Q: The target is a putative NAD(P)H nitroreductase from Acanthopleuribacteraceae: MPDDLHVPGDERARLILTHLRERRSLPANRMKPDPIPEDQLLAILEAANWAPTHKFTEPWRFRIYREDGRAALAKVLAETYTATAGDAFTPKKLEKIHARLAHVPLAIALIMEPSEKCGLPEYEEILAVGCAAQNLHLAAHALGIGLIWSSPRYLDHPKLRTFLQLEGRMKCFGFLYMGYPVDCWPKSKRGPVEEKIVFVES

The starting binder is a nanobody, numbered sequentially: QVQLVESGGGLVQAGGSLRLSCAASRSNIIFEEMGWYRQAPGKQRELVADISDDGNTDYADSVKGRFTIARDNAKNTAYLQMNSLKPEDTAVYYCNAEGEDFFDIDLWGQGTQVTVSS

Here is the predicted structure of the unmutated complex.
Amino acid sequence: MPDDLHVPGDERARLILTHLRERRSLPANRMKPDPIPEDQLLAILEAANWAPTHKFTEPWRFRIYREDGRAALAKVLAETYTATAGDAFTPKKLEKIHARLAHVPLAIALIMEPSEKCGLPEYEEILAVGCAAQNLHLAAHALGIGLIWSSPRYLDHPKLRTFLQLEGRMKCFGFLYMGYPVDCWPKSKRGPVEEKIVFVES
Amino acid sequence: QVQLVESGGGLVQAGGSLRLSCAASRSNIIFEEMGWYRQAPGKQRELVADISDDGNTDYADSVKGRFTIARDNAKNTAYLQMNSLKPEDTAVYYCNAEGEDFFDIDLWGQGTQVTVSS
Repeated sequence: MPDDLHVPGDERARLILTHLRERRSLPANRMKPDPIPEDQLLAILEAANWAPTHKFTEPWRFRIYREDGRAALAKVLAETYTATAGDAFTPKKLEKIHARLAHVPLAIALIMEPSEKCGLPEYEEILAVGCAAQNLHLAAHALGIGLIWSSPRYLDHPKLRTFLQLEGRMKCFGFLYMGYPVDCWPKSKRGPVEEKIVFVES
Repeated sequence: QVQLVESGGGLVQAGGSLRLSCAASRSNIIFEEMGWYRQAPGKQRELVADISDDGNTDYADSVKGRFTIARDNAKNTAYLQMNSLKPEDTAVYYCNAEGEDFFDIDLWGQGTQVTVSS
């Protein structure tokens, strides 16, 4: 759209579309250890809470690990990695679990509690949690807060399910590690969107 | 799916050199870390060298001064230059990459055999 069109909201659309393009994950080793203020955390979670969901089930749940709570999470993740890594186990990967949670100021367990009453296909509740996670990331990035979504293969392990207090069909989709960046955001690119489109006009 | 493809292994005499390459199948993914691990029969898989996307490196003590890791972020490729090889370096060498733009993942290659004969 040319800028000489006087359409209400034209600057807002440009800002939003630019922000969607500029959002980046930030590796945990590029995060400062400084705490995230609670008012910023709550603003980010409020943004996540505005995600759409079929039949208004709102299936997203957040467990917040900060301060000494991070060590408890690290212990369970380390134990679960050790129990499940098999031949791919390395002491270095175990060390990284502890180092990451000792360093980043905040971790959020991203949990789905699907509605038992609405009869929705599970994939719709999964999609809703994905929307909430994306809103969360966009809000964090807008506040200058880095985030990376970690989803280890062992998320369904009974030890981790017990620690996270998951019952029934509840699932954890991983951990959002958050912290202010030490320096610049990473660069990224995408393949052409045109290769992902099929028009059906007859 | 992203895959890691290793190359450059083989048989070499002690004192010789090899250069390992590990290429990700998609160049539009940025890994936080790429690296090389090795595993001899009956032993744990151990770090050989890794390199972060901003160039910070870490080496096992047993290879310092002999091995050099580098990466080409534009090609999503990591290289391990292995000089002054010893029979103790004999192992299967695995490429590892961690992280991406959306999910933090832990990818392993299938491994490449390096055999150093005395």

A: Every structure and effect on binding here is computed, not measured.

Q: True or false: p.Asp50Gln + p.Asn96Tyr + p.Asp101Trp would favor binding relative to the starting baseline.

A: False; predicted binding is far worse. In the baseline, binder Asn96 hydrogen-bonds to target Lys93, Asp101 forms salt bridges with target Arg23 and Arg190, and Asp50 grazes target Lys92. The variant cannot be placed reliably, perhaps because bulky rings suit these polar sites poorly.

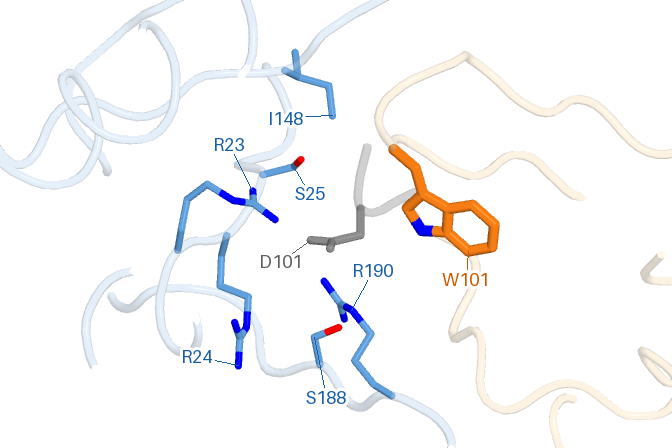
The p.Asp101Trp edit, old side chain gray and new orange, with target residues including Arg23, Ser25 and Arg190 in blue. These views use one predicted model apiece and draw its polar contacts as dashes; the text follows the consensus of the predictions, so the two can differ.

Q: Is p.Asp58Pro + p.Asp101Glu + p.Phe102Met a stronger binder than the baseline, or a weaker one?

A: A much weaker one, as modelled. Binder position 58 loses its salt bridge to target Lys92, and Glu101, though still acidic, loses those to the target's arginines. Met102 keeps contact with target Trp149. Other binder acids pair with target Lys92, apparently without making up the loss.

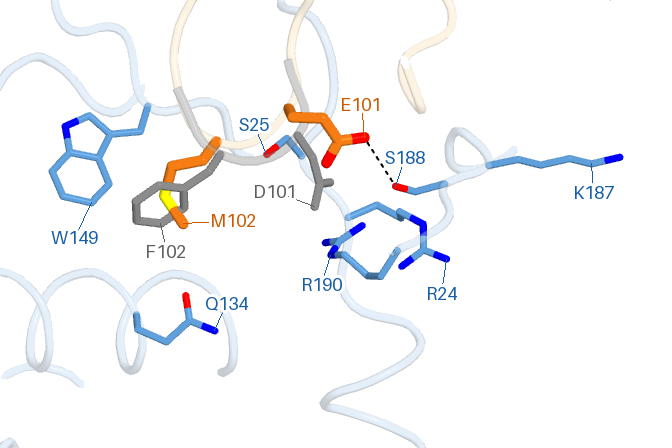
The p.Asp101Glu + p.Phe102Met edits with target Ser25, Trp149 and Arg190.

Q: Is p.Asn96Leu + p.Glu100Met expected to keep, gain or lose binding?

A: It is expected to lose a great deal, with no dependable binding arrangement. Binder Glu100 only brushes target Ser25 and Ile148, so suspicion falls on Leu96, whose side chain cannot hydrogen-bond to target Lys93.

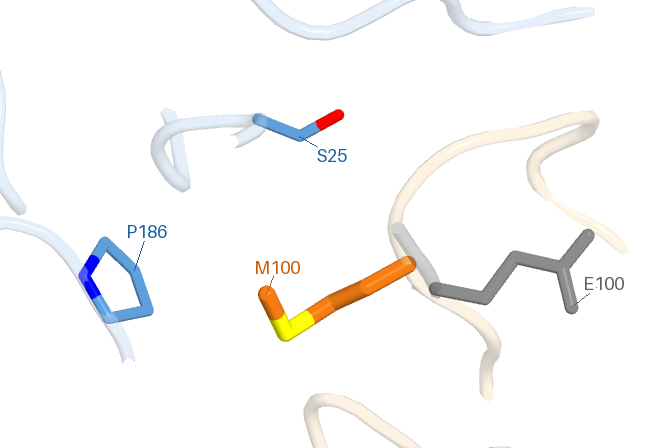
The p.Glu100Met edit with target Ser25 and Pro186.

Q: Can p.Ser27Ile + p.Asn96Ile be regarded as beneficial?

A: No, it is predicted to be very detrimental, leaving the binder's placement uncertain. Binder Ser27 hardly reaches target Lys189, so the likelier cause is again replacing the polar partner of target Lys93 with a hydrocarbon.

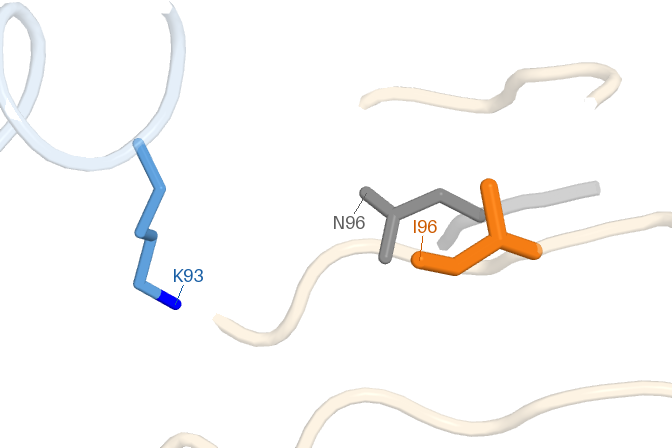
The p.Asn96Ile edit with target Lys93.

Q: Is binding preserved with p.Ile30Ser + p.Phe102Met + p.Phe103Leu?

A: Yes, predicted binding is essentially preserved, and the baseline stays. Binder Met102 rests against target Trp149 as phenylalanine does, while Leu103 only skims it and Ser30 drops a faint contact with target Lys187. Neither binder ring seems essential.

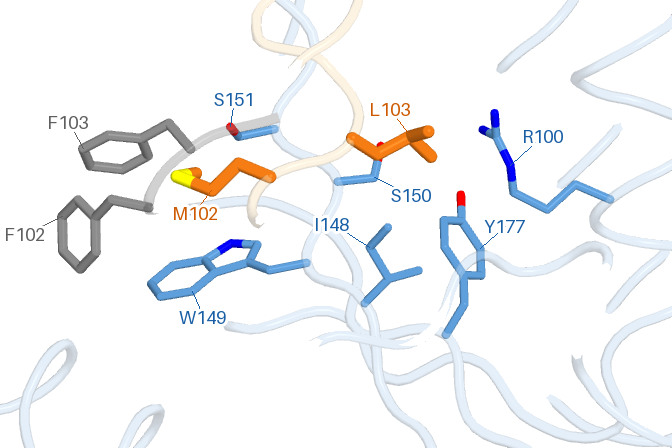
The p.Phe102Met + p.Phe103Leu edits with target Trp149 and Ser151, the old binder overlaid on the new pose.

Q: Would p.Asp58Gly + p.Asp104Ser help or hurt?

A: Hurt, according to the prediction. The binder loses salt bridges from Asp58 to target Lys92 and from Asp104 to target Arg100, although Ser104 retains the backbone hydrogen bond with target Trp149. Either lost charge could be responsible.

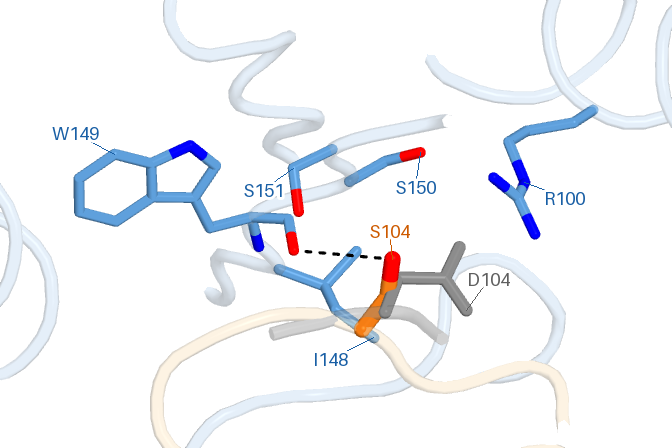
The p.Asp104Ser edit with target Arg100 and Trp149.

Q: True or false: p.Glu33Ser + p.Asp104Ser would favor binding.

A: False; computed binding is about the same, so neither edit is kept. Binder Ser33 gives up the salt bridge to target Lys96, and Ser104 now hydrogen-bonds to the backbone of target Ser151. Since Ser104 is tolerated here, losing binder Asp58 probably explains the previous round, though the serine's contacts differ between them.

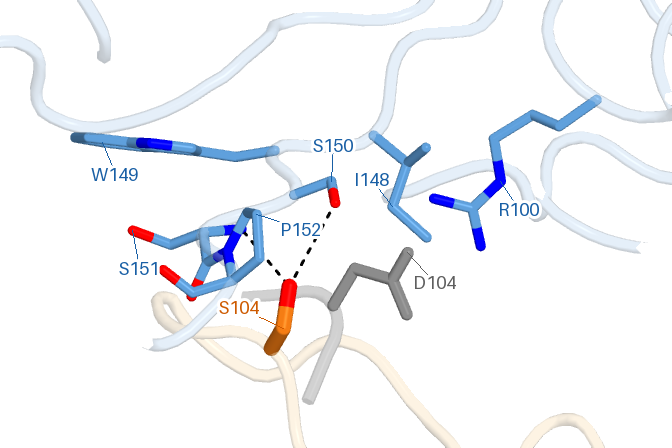
The p.Asp104Ser edit with target Arg100, Ser151 and Pro152.

Q: Which better describes p.Ser52His + p.Glu100Leu: stronger or weaker?

A: Stronger in the prediction, and both edits enter the baseline. Where binder Glu100 makes only glancing contact, Leu100 settles against target Ser25, Pro27 and Ile148, a partly nonpolar patch that plausibly prefers leucine to a charge. Binder His52 just reaches target Asn29, and its contribution cannot be separated.

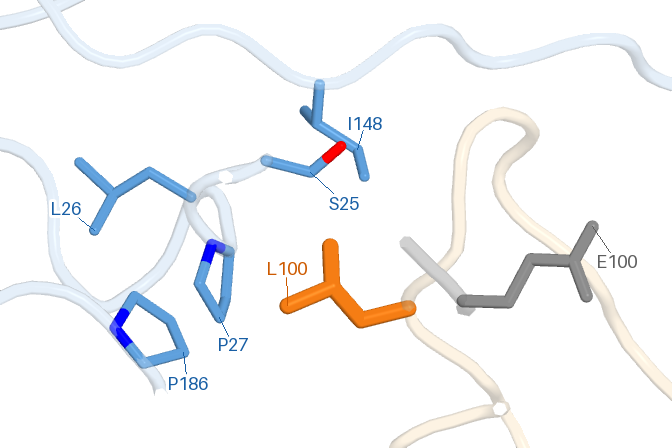
The p.Glu100Leu edit with target Ser25, Pro27 and Ile148.

Q: Should p.Asp53Ser + p.Phe102Ile + p.Phe103Leu keep, gain or lose binding?

A: It is expected to keep it, leaving the baseline unchanged. Binder Ser53 loses the salt bridge to target Arg30, which therefore looks dispensable. Binder Ile102 leaves target Trp149, but Leu103 still lies against that ring, which may suffice.

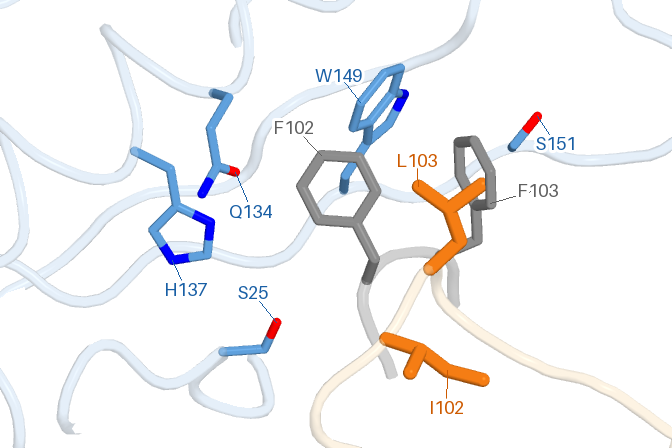
The p.Phe102Ile + p.Phe103Leu edits with target Ser25 and Trp149.

Q: Is p.Asp53Tyr + p.Asp106Asn beneficial for engaging the target?

A: No, it is modelled as inconsequential and is not adopted. Binder Tyr53 lets go of target Arg30, and Asn106 reduces a salt bridge with target Lys93 to a light touch. That lysine still has binder Asn96 and Glu98, which may cushion the loss.

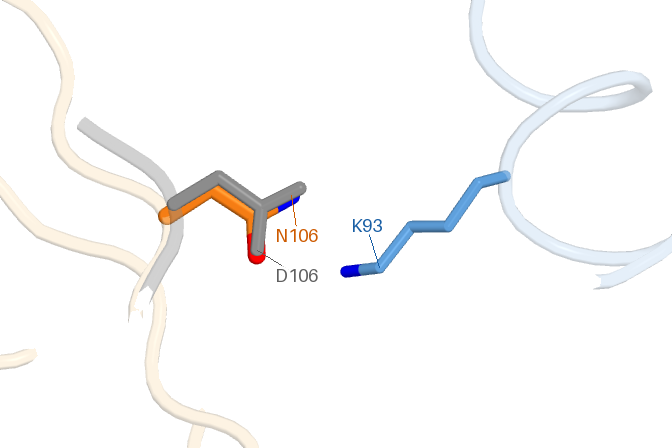
The p.Asp106Asn edit with target Lys93.

Q: Is binding preserved with p.Asp50Val + p.Asn96Thr + p.Phe102Gln?

A: No, predicted binding is sharply reduced, and no trustworthy complex emerges. In the baseline, these positions meet target Lys92 (faintly), Lys93 and Trp149, respectively. Threonine is polar but may be too short to replace asparagine's hydrogen bond; the other edits could also contribute.

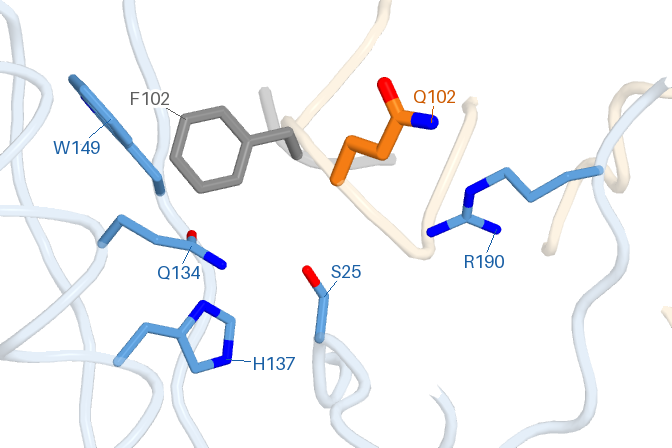
The p.Phe102Gln edit with target Gln134, His137 and Trp149.

Q: Would p.Ile30Tyr + p.Asp58Glu help or hurt?

A: Neither, really, in the prediction, so the baseline stands. Binder Glu58 maintains the salt bridge to target Lys92, suggesting that charge matters more than length there. Binder Tyr30 merely trades a marginal contact with target Lys187 for one with target Arg30.

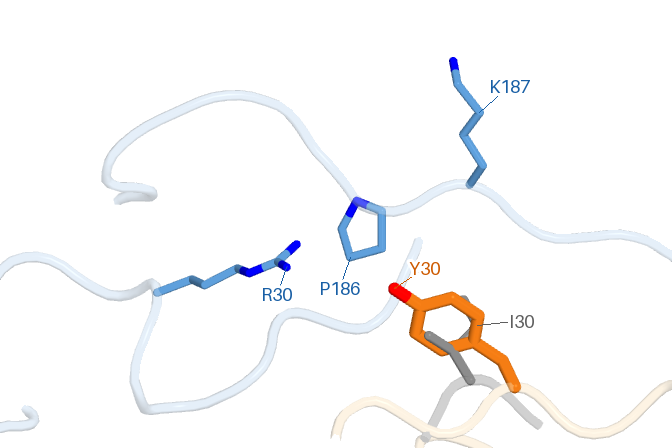
The p.Ile30Tyr edit with target Arg30 and Lys187.

Q: True or false: p.Asp101Gly + p.Phe102Ile would favor binding.

A: True, as computed, and this becomes the baseline. Binder Asp101 by now only grazes target Ser25, so there is no salt bridge to lose. Binder Gly101, Ile102 and Asp104 all gain hydrogen bonds from their backbones to target Ser151, while Ile102 retains the packing against target Trp149. Glycine's flexibility may let this CDR3 loop fit more closely, though its effect is not isolated.

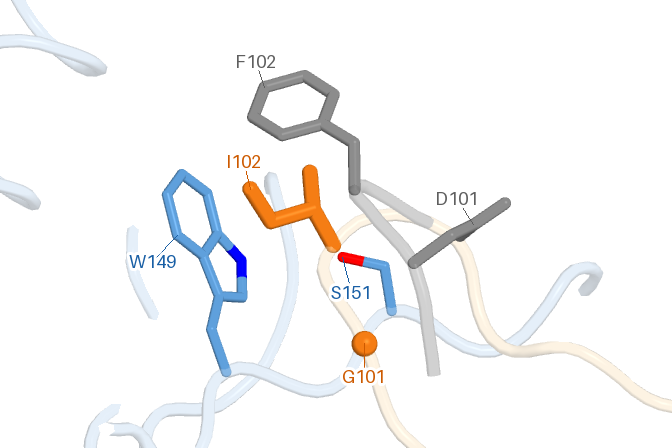
The p.Asp101Gly + p.Phe102Ile edits with target Trp149 and Ser151, the old binder overlaid on the new pose.

Q: Does p.Asp53Pro + p.Gly55Leu + p.Asp58Glu + p.Phe103Pro make a stronger binder or a weaker one?

A: A stronger one is predicted, and all four edits join the baseline. Binder Phe103 only brushes target Ser151, whereas Pro103 sits against target Arg153 and may stiffen the loop, although binder Ile102 loses backbone hydrogen bonds. Binder Glu58 keeps the pairing with target Lys92, and positions 53 and 55 make no lasting contact before or after. No single edit can take the credit.

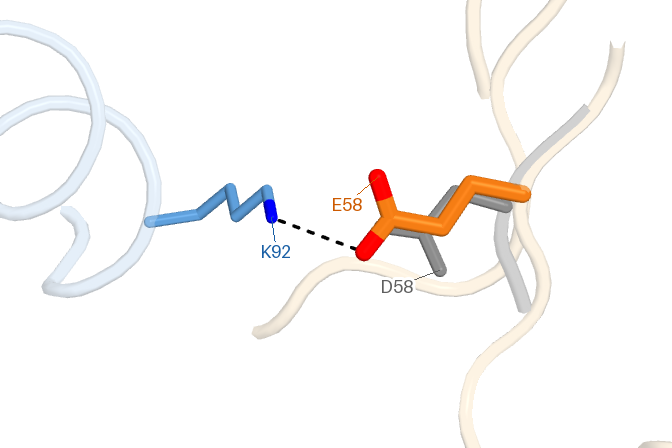
The p.Asp58Glu edit with target Lys92.

Q: Is p.Phe31Asp + p.Glu33Thr + p.Gly99Lys likely to keep, gain or lose binding?

A: It is expected to gain, and the edits are carried forward. Binder position 33 loses its salt bridge to target Lys96, and none of the new residues consistently touches the target, so these contacts do not explain the gain.

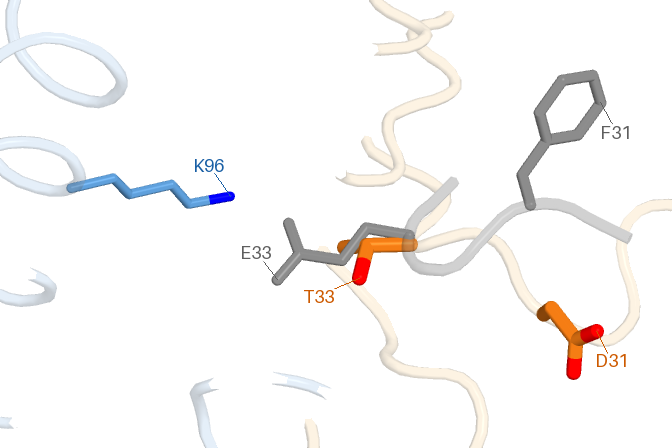
The p.Phe31Asp + p.Glu33Thr edits with target Lys96.

Q: Which design is best overall?

A: The baseline from that round, with a confidently modelled interface and far better predicted binding than the start: QVQLVESGGGLVQAGGSLRLSCAASRSNIIDETMGWYRQAPGKQRELVADIHPDLNTEYADSVKGRFTIARDNAKNTAYLQMNSLKPEDTAVYYCNAEKLGIPDIDLWGQGTQVTVSS

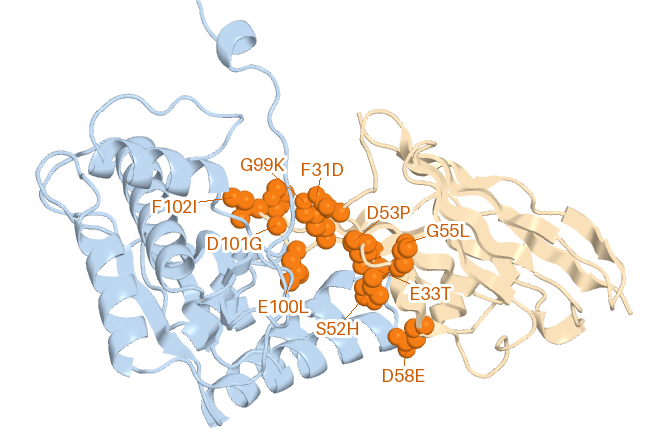
The final complex, target pale blue and binder pale orange, with side chains that differ from the start as orange spheres.

Q: What does this target want from a binder?

A: The predictions favor acidic and polar partners for the target's helical lysines: binder Asp58 or Glu58 for Lys92, binder Asn96 and Glu98 for Lys93, and binder Asp50 and Glu98 for Lys96. The binder's unedited framework residues Tyr37, Gln44, Arg45, Leu47 and Trp108 cover target Ala88 through Lys93.

In the binder's CDR3, they favor nonpolar Leu100 against target Ile148 and Tyr177, a hydrophobic residue at 102 against target Trp149, and Gly101 and Pro103 in a loop whose backbone bonds to target Ser151. The binder's acids at 33, 53, 104 and 106 appear replaceable. The changes to avoid are removing the charge at binder position 58 and replacing binder Asn96: every variant doing either has weaker predicted binding, though always alongside other edits.